# Reading a nanobody interface on NCAST_36_00620

The surface this nanobody covers is mostly loop, with a short stretch of helix, and it mixes hydrophobic side chains with acidic ones. It belongs to our target, the UPF0434 protein NCAST_36_00620 from Mycobacteriales. All structures and binding effects here are computed rather than measured, and may be mistaken.

Target sequence: MAHESTIDATLLGLLACPQDKGPLQLVRTEADASVLYNPRLRRAYPIDNGIPVLLVDEARDVGEAEHEFFTAQS

Starting nanobody: QLQLVESGGGLVQAGGSMRLSCAASGFILNYEIGWHRQAPGKQRELVAKIRSYRPSLDDSVKGRFTISRDNTKNTVYLQMNSLKVEDTAVYYCAARSLLIGGDYDYWGQGTQVTVSS

Predicted starting complex, target first:
């Protein structure tokens, strides 16, 4: 089993985007990896072995198609 | 407050090896730990960092330095091989929170590394 683990709902509720301090969504990429997504700024933060990496310099921009894919995961 | 203490510095001849340790007063799993160095008259520079299990090294030290961590000891190591006179500096370990984000806010007092020709 890969060492990736799910962020639990209690922790997710405590996390804030380092750029705008707003909430983050736990979503899966097309490659089936988990990321923490800010839909307001369209920034995705990696999760390394179950540890959120909320560093602005480690985030990536999310394009329109991927944004729609992420937001459809309600 | 997380406290960091560097050790292992000293005098070494060029071409030699040295291992630095950064002992933390608490859990470091949720931090990125970076080794920074400052030579006399120069700006401090990040030379290696590690978060979770992902090391990253500056191009100037790739192939010569290795960074690792022992989470059971809350300690990060910098293995320095093939040392050059240009590596002479005070080496600091520093930490930034992965969960809050931001700059390196926790710093050790530094350990001197001197590489003689």
């Amino acid at each position: 089993m890969a060492h990736e683990s799910t962020i639990d709902a209690t922790l997710l509720g405590l996390l804030a985007c380092p750029q705008d301090k707003g909430p983050l969504q736990l979503v899966r990429t097309e490659a089936d990896a988990s990321v923490l997504y800010n839909p307001r700024l369209r920034r995705a933060y990696p999760i390394d072995n179950g540890i959120p990496v909320l560093l602005v310099d480690e985030a990536r921009d999310v394009g329109e198609a991927e944004h729609e894919f992420f937001t459809a995961q309600s | 407050q997380l406290q960091l203490v560097e050790s292992g510095g000293g005098l070494v001849q060029a071409g030699g090896s040295m291992r630095l340790s950064c002992a933390a007063s608490g859990f470091i799993l949720n931090y990125e730990i970076g080794w920074h160095r400052q030579a006399p008259g120069k700006q401090r520079e990040l030379v290696a960092k590690i978060r979770s299990y992902r090391p990253s090294l500056d191009d100037s030290v790739k192939g010569r330095f290795t960074i690792s961590r022992d989470n059971t000891k809350n300690t990060v190591y910098l293995q320095m091989n093939s040392l050059k006179v240009e590596d002479t500096a005070v080496y600091y370990c520093a930490a930034r929170s992965l969960l809050i984000g931001g700059d390196y806010d926790y710093w050790g007092q530094g350990t001197q590394v001197t590489v003689s020709s």

Numbering runs sequentially along each chain, without an antibody scheme. Each step mutates the binder and is compared with the baseline, the best design so far.

## Step 1: Y53D+G101I+G102L

Problem: Which is predicted to bind more tightly, Y53D+G101I+G102L or the baseline?

Solution: The baseline, by far. In CDR2, Y53 rests against target N49, while the CDR3 glycines both graze target L55. The variant cannot be placed reliably. Bulky replacements for glycine may restrict the loop, and aspartate may be unwelcome on an acidic surface, but we cannot separate these effects.

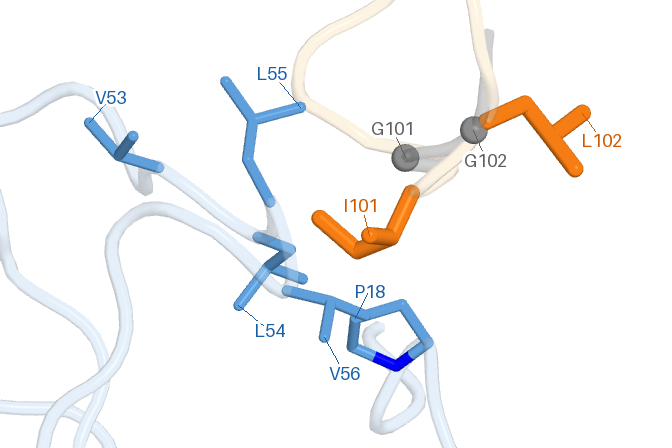
G101I+G102L overlaid on the baseline pose near target P18, L54 and L55, with old side chains gray, new ones orange and target residues blue. Each close-up shows one of several predicted models, with close polar atoms joined by dashes; some don't hold up in repeat predictions, and the text doesn't count them.

## Step 2: N30L+L99W+I100Y

Problem: Is N30L+L99W+I100Y likely to make the binder stickier?

Solution: No, it is predicted to be much less sticky. L99 sits against target P52, whereas N30 only brushes target I51, and I100 target P18 and L54. No dependable complex emerges after the change. Two adjacent aromatic rings might crowd CDR3, though no single mutation can be blamed.

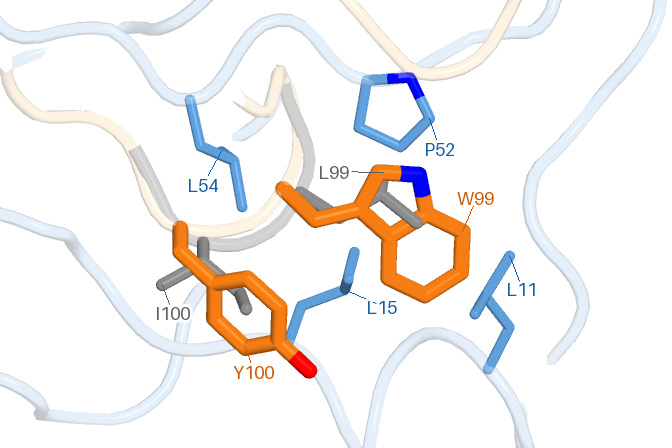
L99W+I100Y with target L11, L15, P52 and L54.

## Step 3: L29I

Problem: Should we expect L29I to gain binding?

Solution: No, the prediction is neutral. Leucine and isoleucine at this CDR1 position both lean on target I51. Moving the branch point preserves size and hydrophobicity, which seems sufficient here. We keep the starting design.

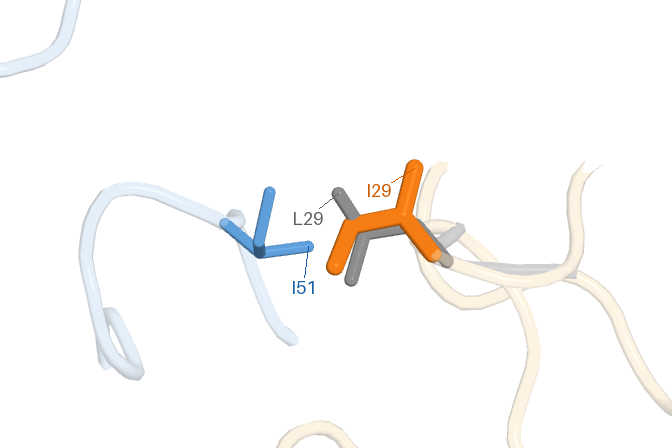
L29I beside target I51.

## Step 4: L99K

Problem: Is L99K predicted to bind worse than the baseline?

Solution: Yes, far worse. Leucine offers a nonpolar partner to the ring of target P52, and with lysine the binder finds no convincing position. The likely inference is that this spot needs a hydrophobic side chain, since pulling a charge away from water is costly.

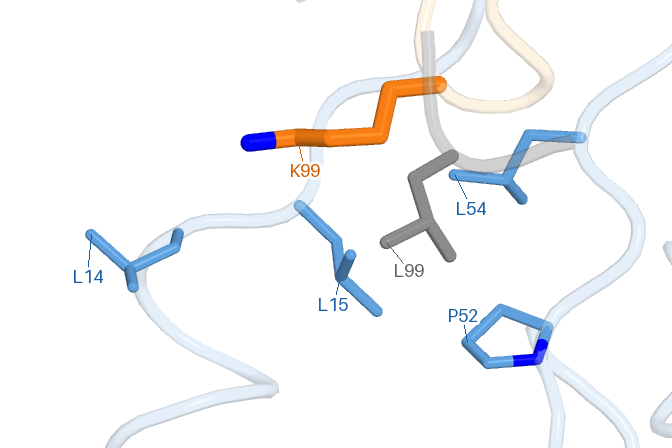
L99K with target L14, L15, P52 and L54.

## Step 5: L29E+R96F+L98V

Problem: If we make L29E+R96F+L98V, does predicted binding suffer?

Solution: Yes, severely. In the baseline, L29 meets target I51, and R96 lies along target L55 while forming a salt bridge with target D57. L98 covers target V53 and L55 and makes a backbone-to-backbone hydrogen bond with target L54. The variant has no trustworthy placement. Adding a charge at 29, removing one at 96 and shortening 98 could each contribute.

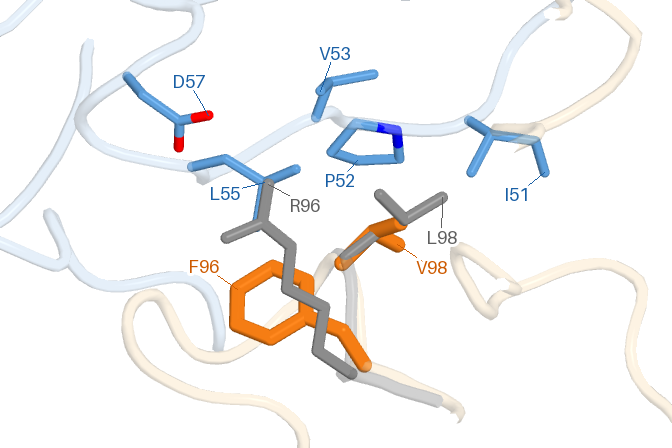
R96F+L98V overlaid on the baseline pose near target V53, L55 and D57.

## Step 6: I100D

Problem: Compare I100D with the baseline: which has the tighter modelled binding?

Solution: The baseline, by a wide margin. I100 only skims target P18 and L54, yet the aspartate variant cannot be positioned with confidence. Such light contacts do not explain the loss. Perhaps aspartate alters the loop's shape, or its charge suits the acidic target poorly.

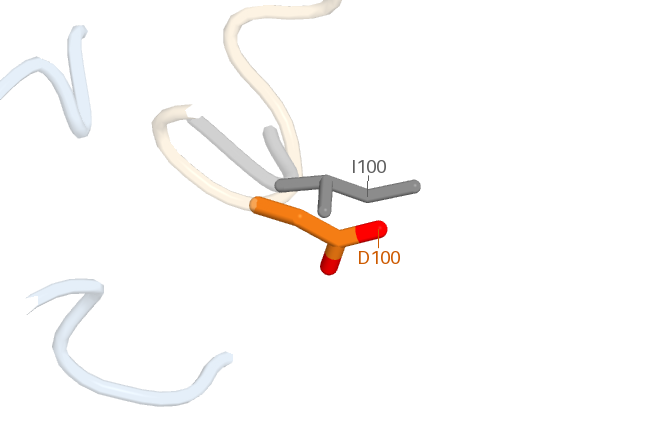
I100D overlaid on the baseline pose, with no target residue near enough to draw.

## Step 7: E32T+R51Y+L98M

Problem: Is E32T+R51Y+L98M expected to make the binder stickier?

Solution: No, likely far less sticky. In the baseline, E32 sits near the like charge of target E58, R51 forms salt bridges with target D48 and E58, and L98 lies over target V53 and L55. Removing a repulsion sounds helpful, but the combination yields no reliable complex, so we cannot tell from contacts which mutation matters.

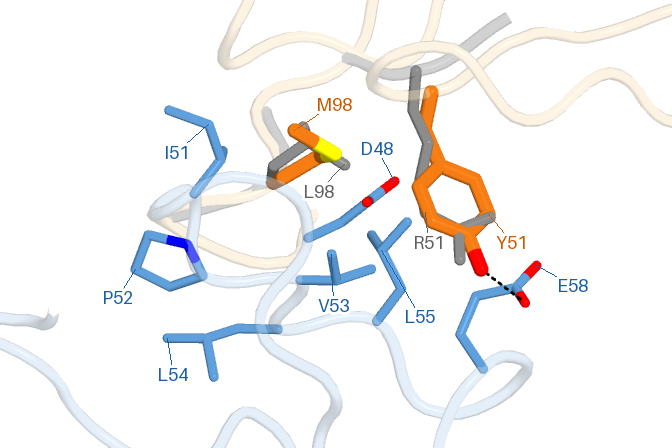
R51Y+L98M with target D48, V53, L55 and E58.

## Step 8: L29I+N30Y+Y104F

Problem: Should L29I+N30Y+Y104F count as a predicted gain of binding?

Solution: Yes, it gains, and all three mutations enter the baseline. Where N30 hardly reached target I51, Y30 presses against it, while position 29 eases away. Residue 104 makes no lasting target contact as either tyrosine or phenylalanine. Binder K49 loses its salt bridge with target E58 and now pairs with target D57.

An aromatic face covering an isoleucine is a plausible source of the gain, especially as L29I alone is neutral, but N30Y is not isolated here.

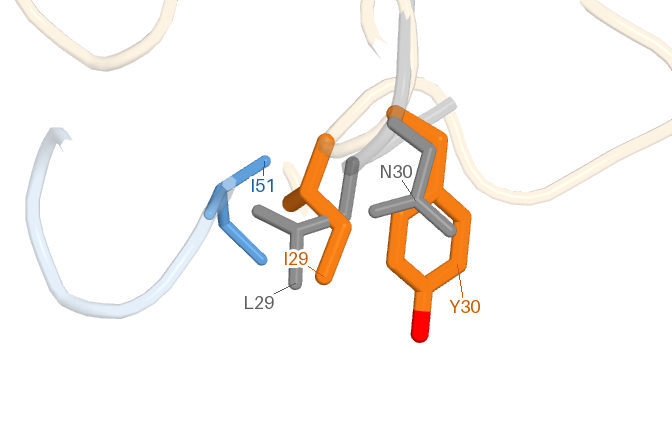
L29I+N30Y beside target I51.

## Step 9: R96H

Problem: Is R96H computed to bind worse than the baseline?

Solution: Yes, it is worse. Histidine keeps the contact with target L55 but gives up the salt bridge to target D57, and binder K49 loses its bridge to that aspartate too. Shorter and mostly uncharged, histidine apparently does only half of arginine's job.

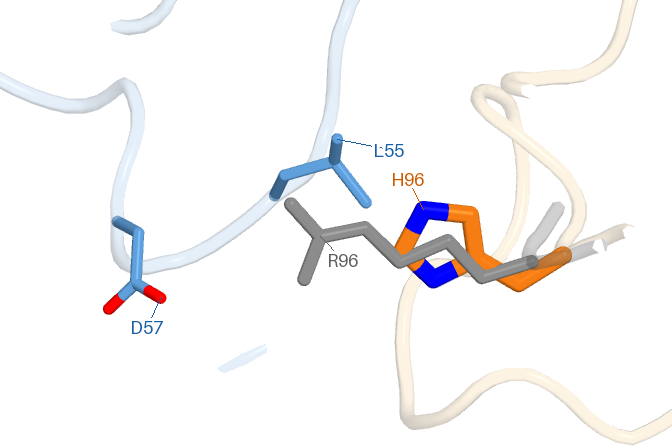
R96H with target L55 and D57.

## Step 10: E32D+R51L+S52M

Problem: Would predicted binding suffer with E32D+R51L+S52M?

Solution: No, it would hold steady. D32 no longer sits close to target E58. L51 gives up arginine's salt bridges to target D48 and E58 but lies against target V53 and E58. M52 reaches over target D48 and I51, where serine only grazed the aspartate. Binder I29 closes on target I51, while K49 loses its bridge to target D57. Added packing may offset lost charge pairs, and the baseline stays.

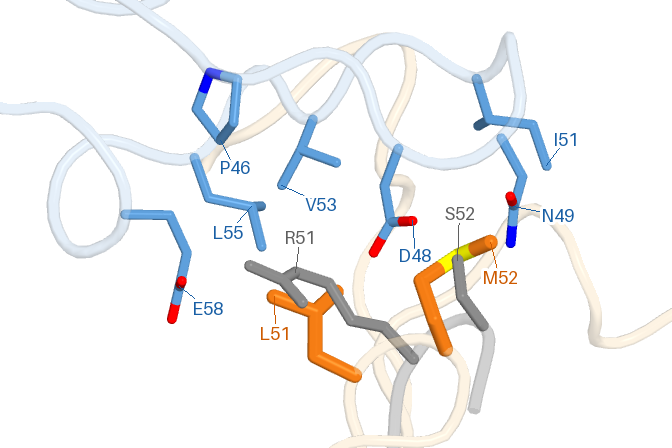
R51L+S52M with target D48, I51, V53 and E58.

## Step 11: K49E+G101A+G102A

Problem: Which should we expect to bind more tightly, K49E+G101A+G102A or the baseline?

Solution: The baseline, by a long way. K49 pairs with target D57, so reversing its charge could turn attraction into repulsion. The glycines touch the target only lightly, but may permit a backbone shape that alanine resists. With no credible placement for the variant, both explanations remain open.

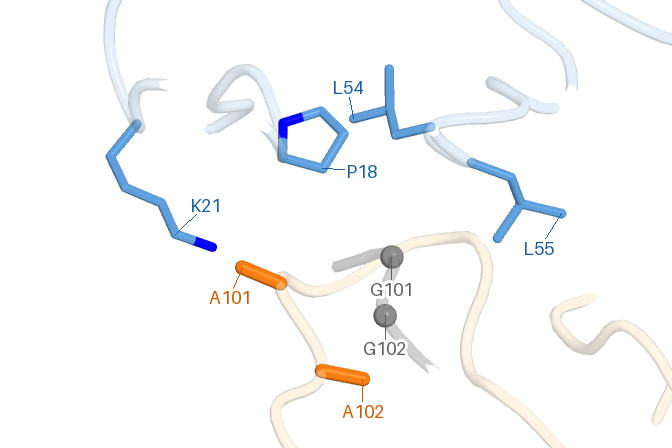
G101A+G102A overlaid on the baseline pose near target P18, K21, L54 and L55.

## Step 12: I29M

Problem: Is I29M likely to make the binder stickier?

Solution: No, predicted binding is about unchanged. Methionine settles against target I51, which isoleucine only brushes. With binder Y30 already covering that residue, further contact may add little. We keep I29.

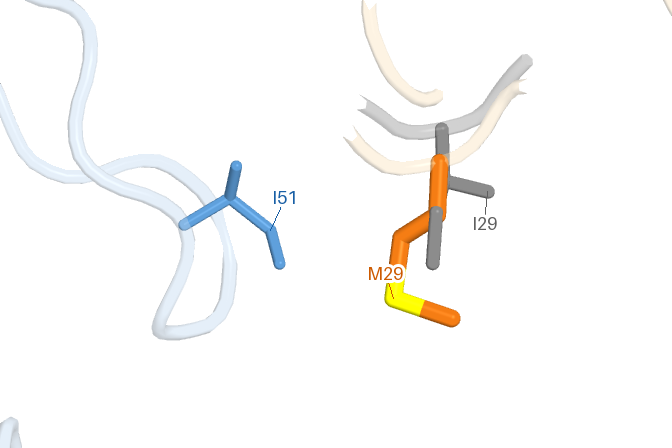
I29M beside target I51.

## Step 13: L98M

Problem: Should L98M be considered a gain-of-binding variant?

Solution: No, its computed effect is neutral. Methionine preserves the packing with target V53 and L55 and the backbone hydrogen bond to target L54, as a flexible hydrophobe of similar size might. Binder I29, K49 and S52 gain contacts with target I51, E58 and D48, respectively, without any evident benefit. L98 stays.

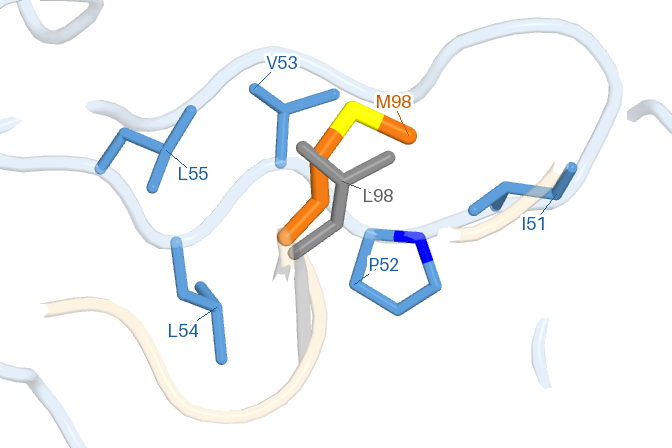
L98M with target V53, L54 and L55.

## Step 14: I100Y

Problem: Is I100Y expected to bind worse than the baseline?

Solution: Yes, worse. Tyrosine keeps a faint touch on target L54 and loses the one on target P18. Meanwhile binder K49 gains a salt bridge to target E58, and L98 reaches target I51. These contacts do not account for the decline, though β-branched isoleucine might support the loop better.

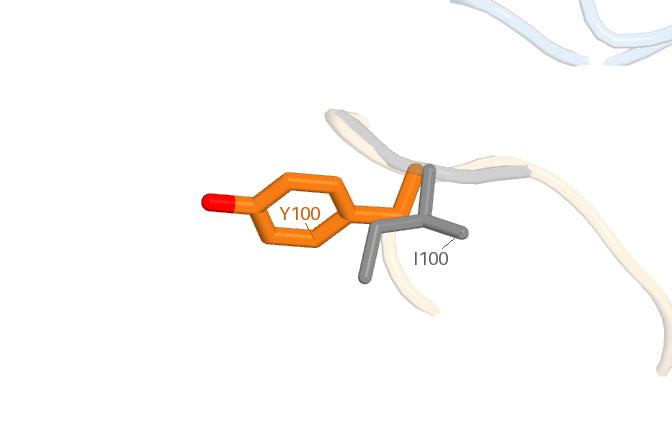
I100Y, with no target residue near enough to draw.

## Step 15: R51Y

Problem: If we make R51Y alone, does modelled binding suffer?

Solution: No, it improves, and Y51 joins the baseline. Arginine's salt bridges to target D48 and E58 disappear. Tyrosine keeps the contact with target V53, and both lies against and hydrogen-bonds to target E58. Binder S52 gains a hydrogen bond to target D48, and I29 settles onto target I51. A ring with a polar tip seems well suited to this border between hydrophobic and acidic surface.

Recall step 7, which also contains R51Y. Since L98M alone is neutral, suspicion falls on E32T, although the combination or the earlier baseline could be responsible.

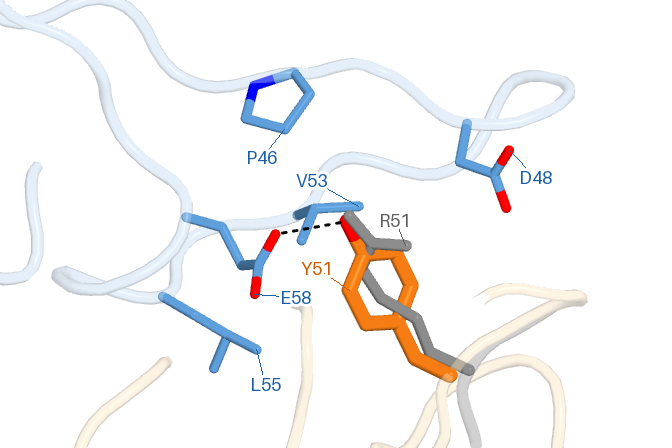
R51Y with target P46, D48, V53, L55 and E58.

## Step 16: Y53R+R96K+I100R

Problem: Between Y53R+R96K+I100R and the baseline, which is predicted to bind more tightly?

Solution: The baseline, by far. K96 still meets target L55 but lacks the salt bridge to target D57, suggesting that charge alone cannot replace arginine's reach and geometry. R53 loses tyrosine's light touch on target D48, and R100 brings a charge to the edge of nonpolar target P18 and L54. New contacts from binder Y51 to target L55 and binder R54 to target D48 do not compensate. Any of the three mutations may share the blame.

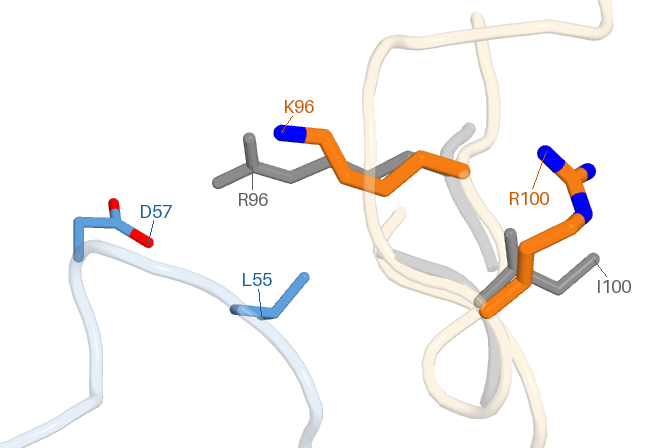
R96K+I100R with target L55 and D57.

## Step 17: Y30W+S97R+L99S

Problem: Is Y30W+S97R+L99S likely to give a stickier binder?

Solution: No, it is predicted to be far less sticky. The baseline has Y30 on target I51, S97 just reaching target L55, and L99 on target P52, while the variant has no reliable arrangement. Losing the leucine echoes step 4, but the larger residues at 30 and 97 could also interfere.

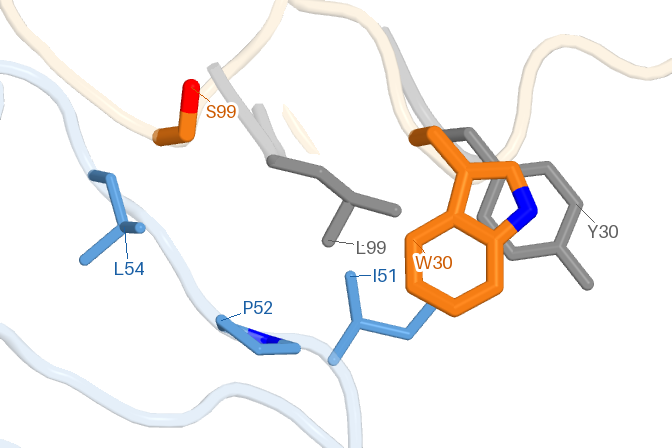
Y30W+L99S overlaid on the baseline pose near target I51, P52 and L54.

## Step 18: S52T+R96A+L98I

Problem: Should we expect S52T+R96A+L98I to gain binding?

Solution: No, the prediction is a large loss. S52 hydrogen-bonds to target D48, R96 engages target L55 and D57, and L98 lies along target V53 to L55. The variant's placement is too uncertain to read. Alanine cannot supply the salt bridge, and β-branching at 52 and 98 may fit poorly, but their shares are unknown.

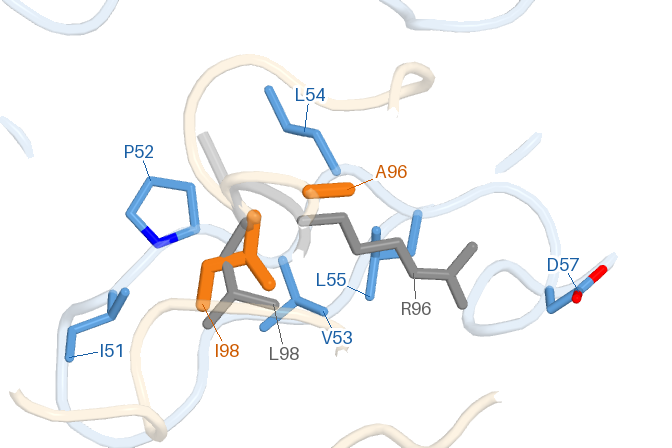
R96A+L98I with target V53, L54, L55 and D57.

## The resulting design: L29I+N30Y+R51Y+Y104F

The best design is the baseline set in step 15. Its predicted binding ranks far above that of the start, and its modelled interface is moderately confident.

Final sequence: QLQLVESGGGLVQAGGSMRLSCAASGFIIYYEIGWHRQAPGKQRELVAKIYSYRPSLDDSVKGRFTISRDNTKNTVYLQMNSLKVEDTAVYYCAARSLLIGGDFDYWGQGTQVTVSS

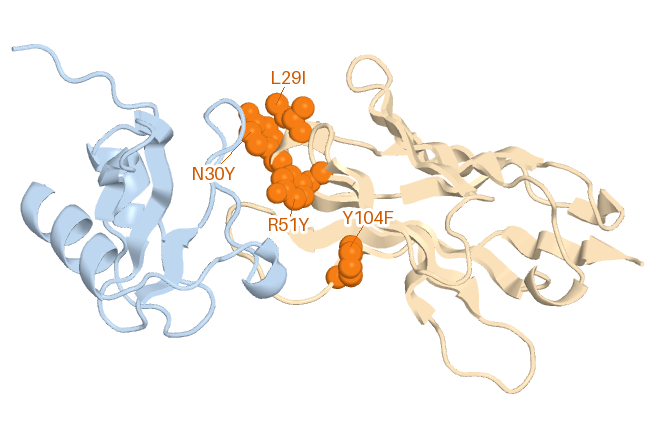
The whole final complex, with the target pale blue, the binder pale orange and the side chains that differ from the start as orange spheres.

## What does this target want from a binder?

The predictions favor hydrophobic cover along the target loop from I51 to L55. Binder I29 and Y30 share target I51, with leucine or methionine also tolerated at 29. Binder L99 covers target P52, and leucine or methionine at 98 spans target V53 and L55 while its backbone bonds to target L54.

At the acidic edge, they favor arginine at binder 96 and lysine at 49, both paired with target D57. Yet an acid need not have a positive partner: tyrosine outranks arginine at binder 51, facing target E58, while binder S52 hydrogen-bonds to target D48.

They argue against lysine at binder 99, aspartate or tyrosine in place of I100, and replacing R96. Keeping binder G101 and G102 also looks prudent, although the evidence for them, as for Y30 and K49, comes only from combined mutations.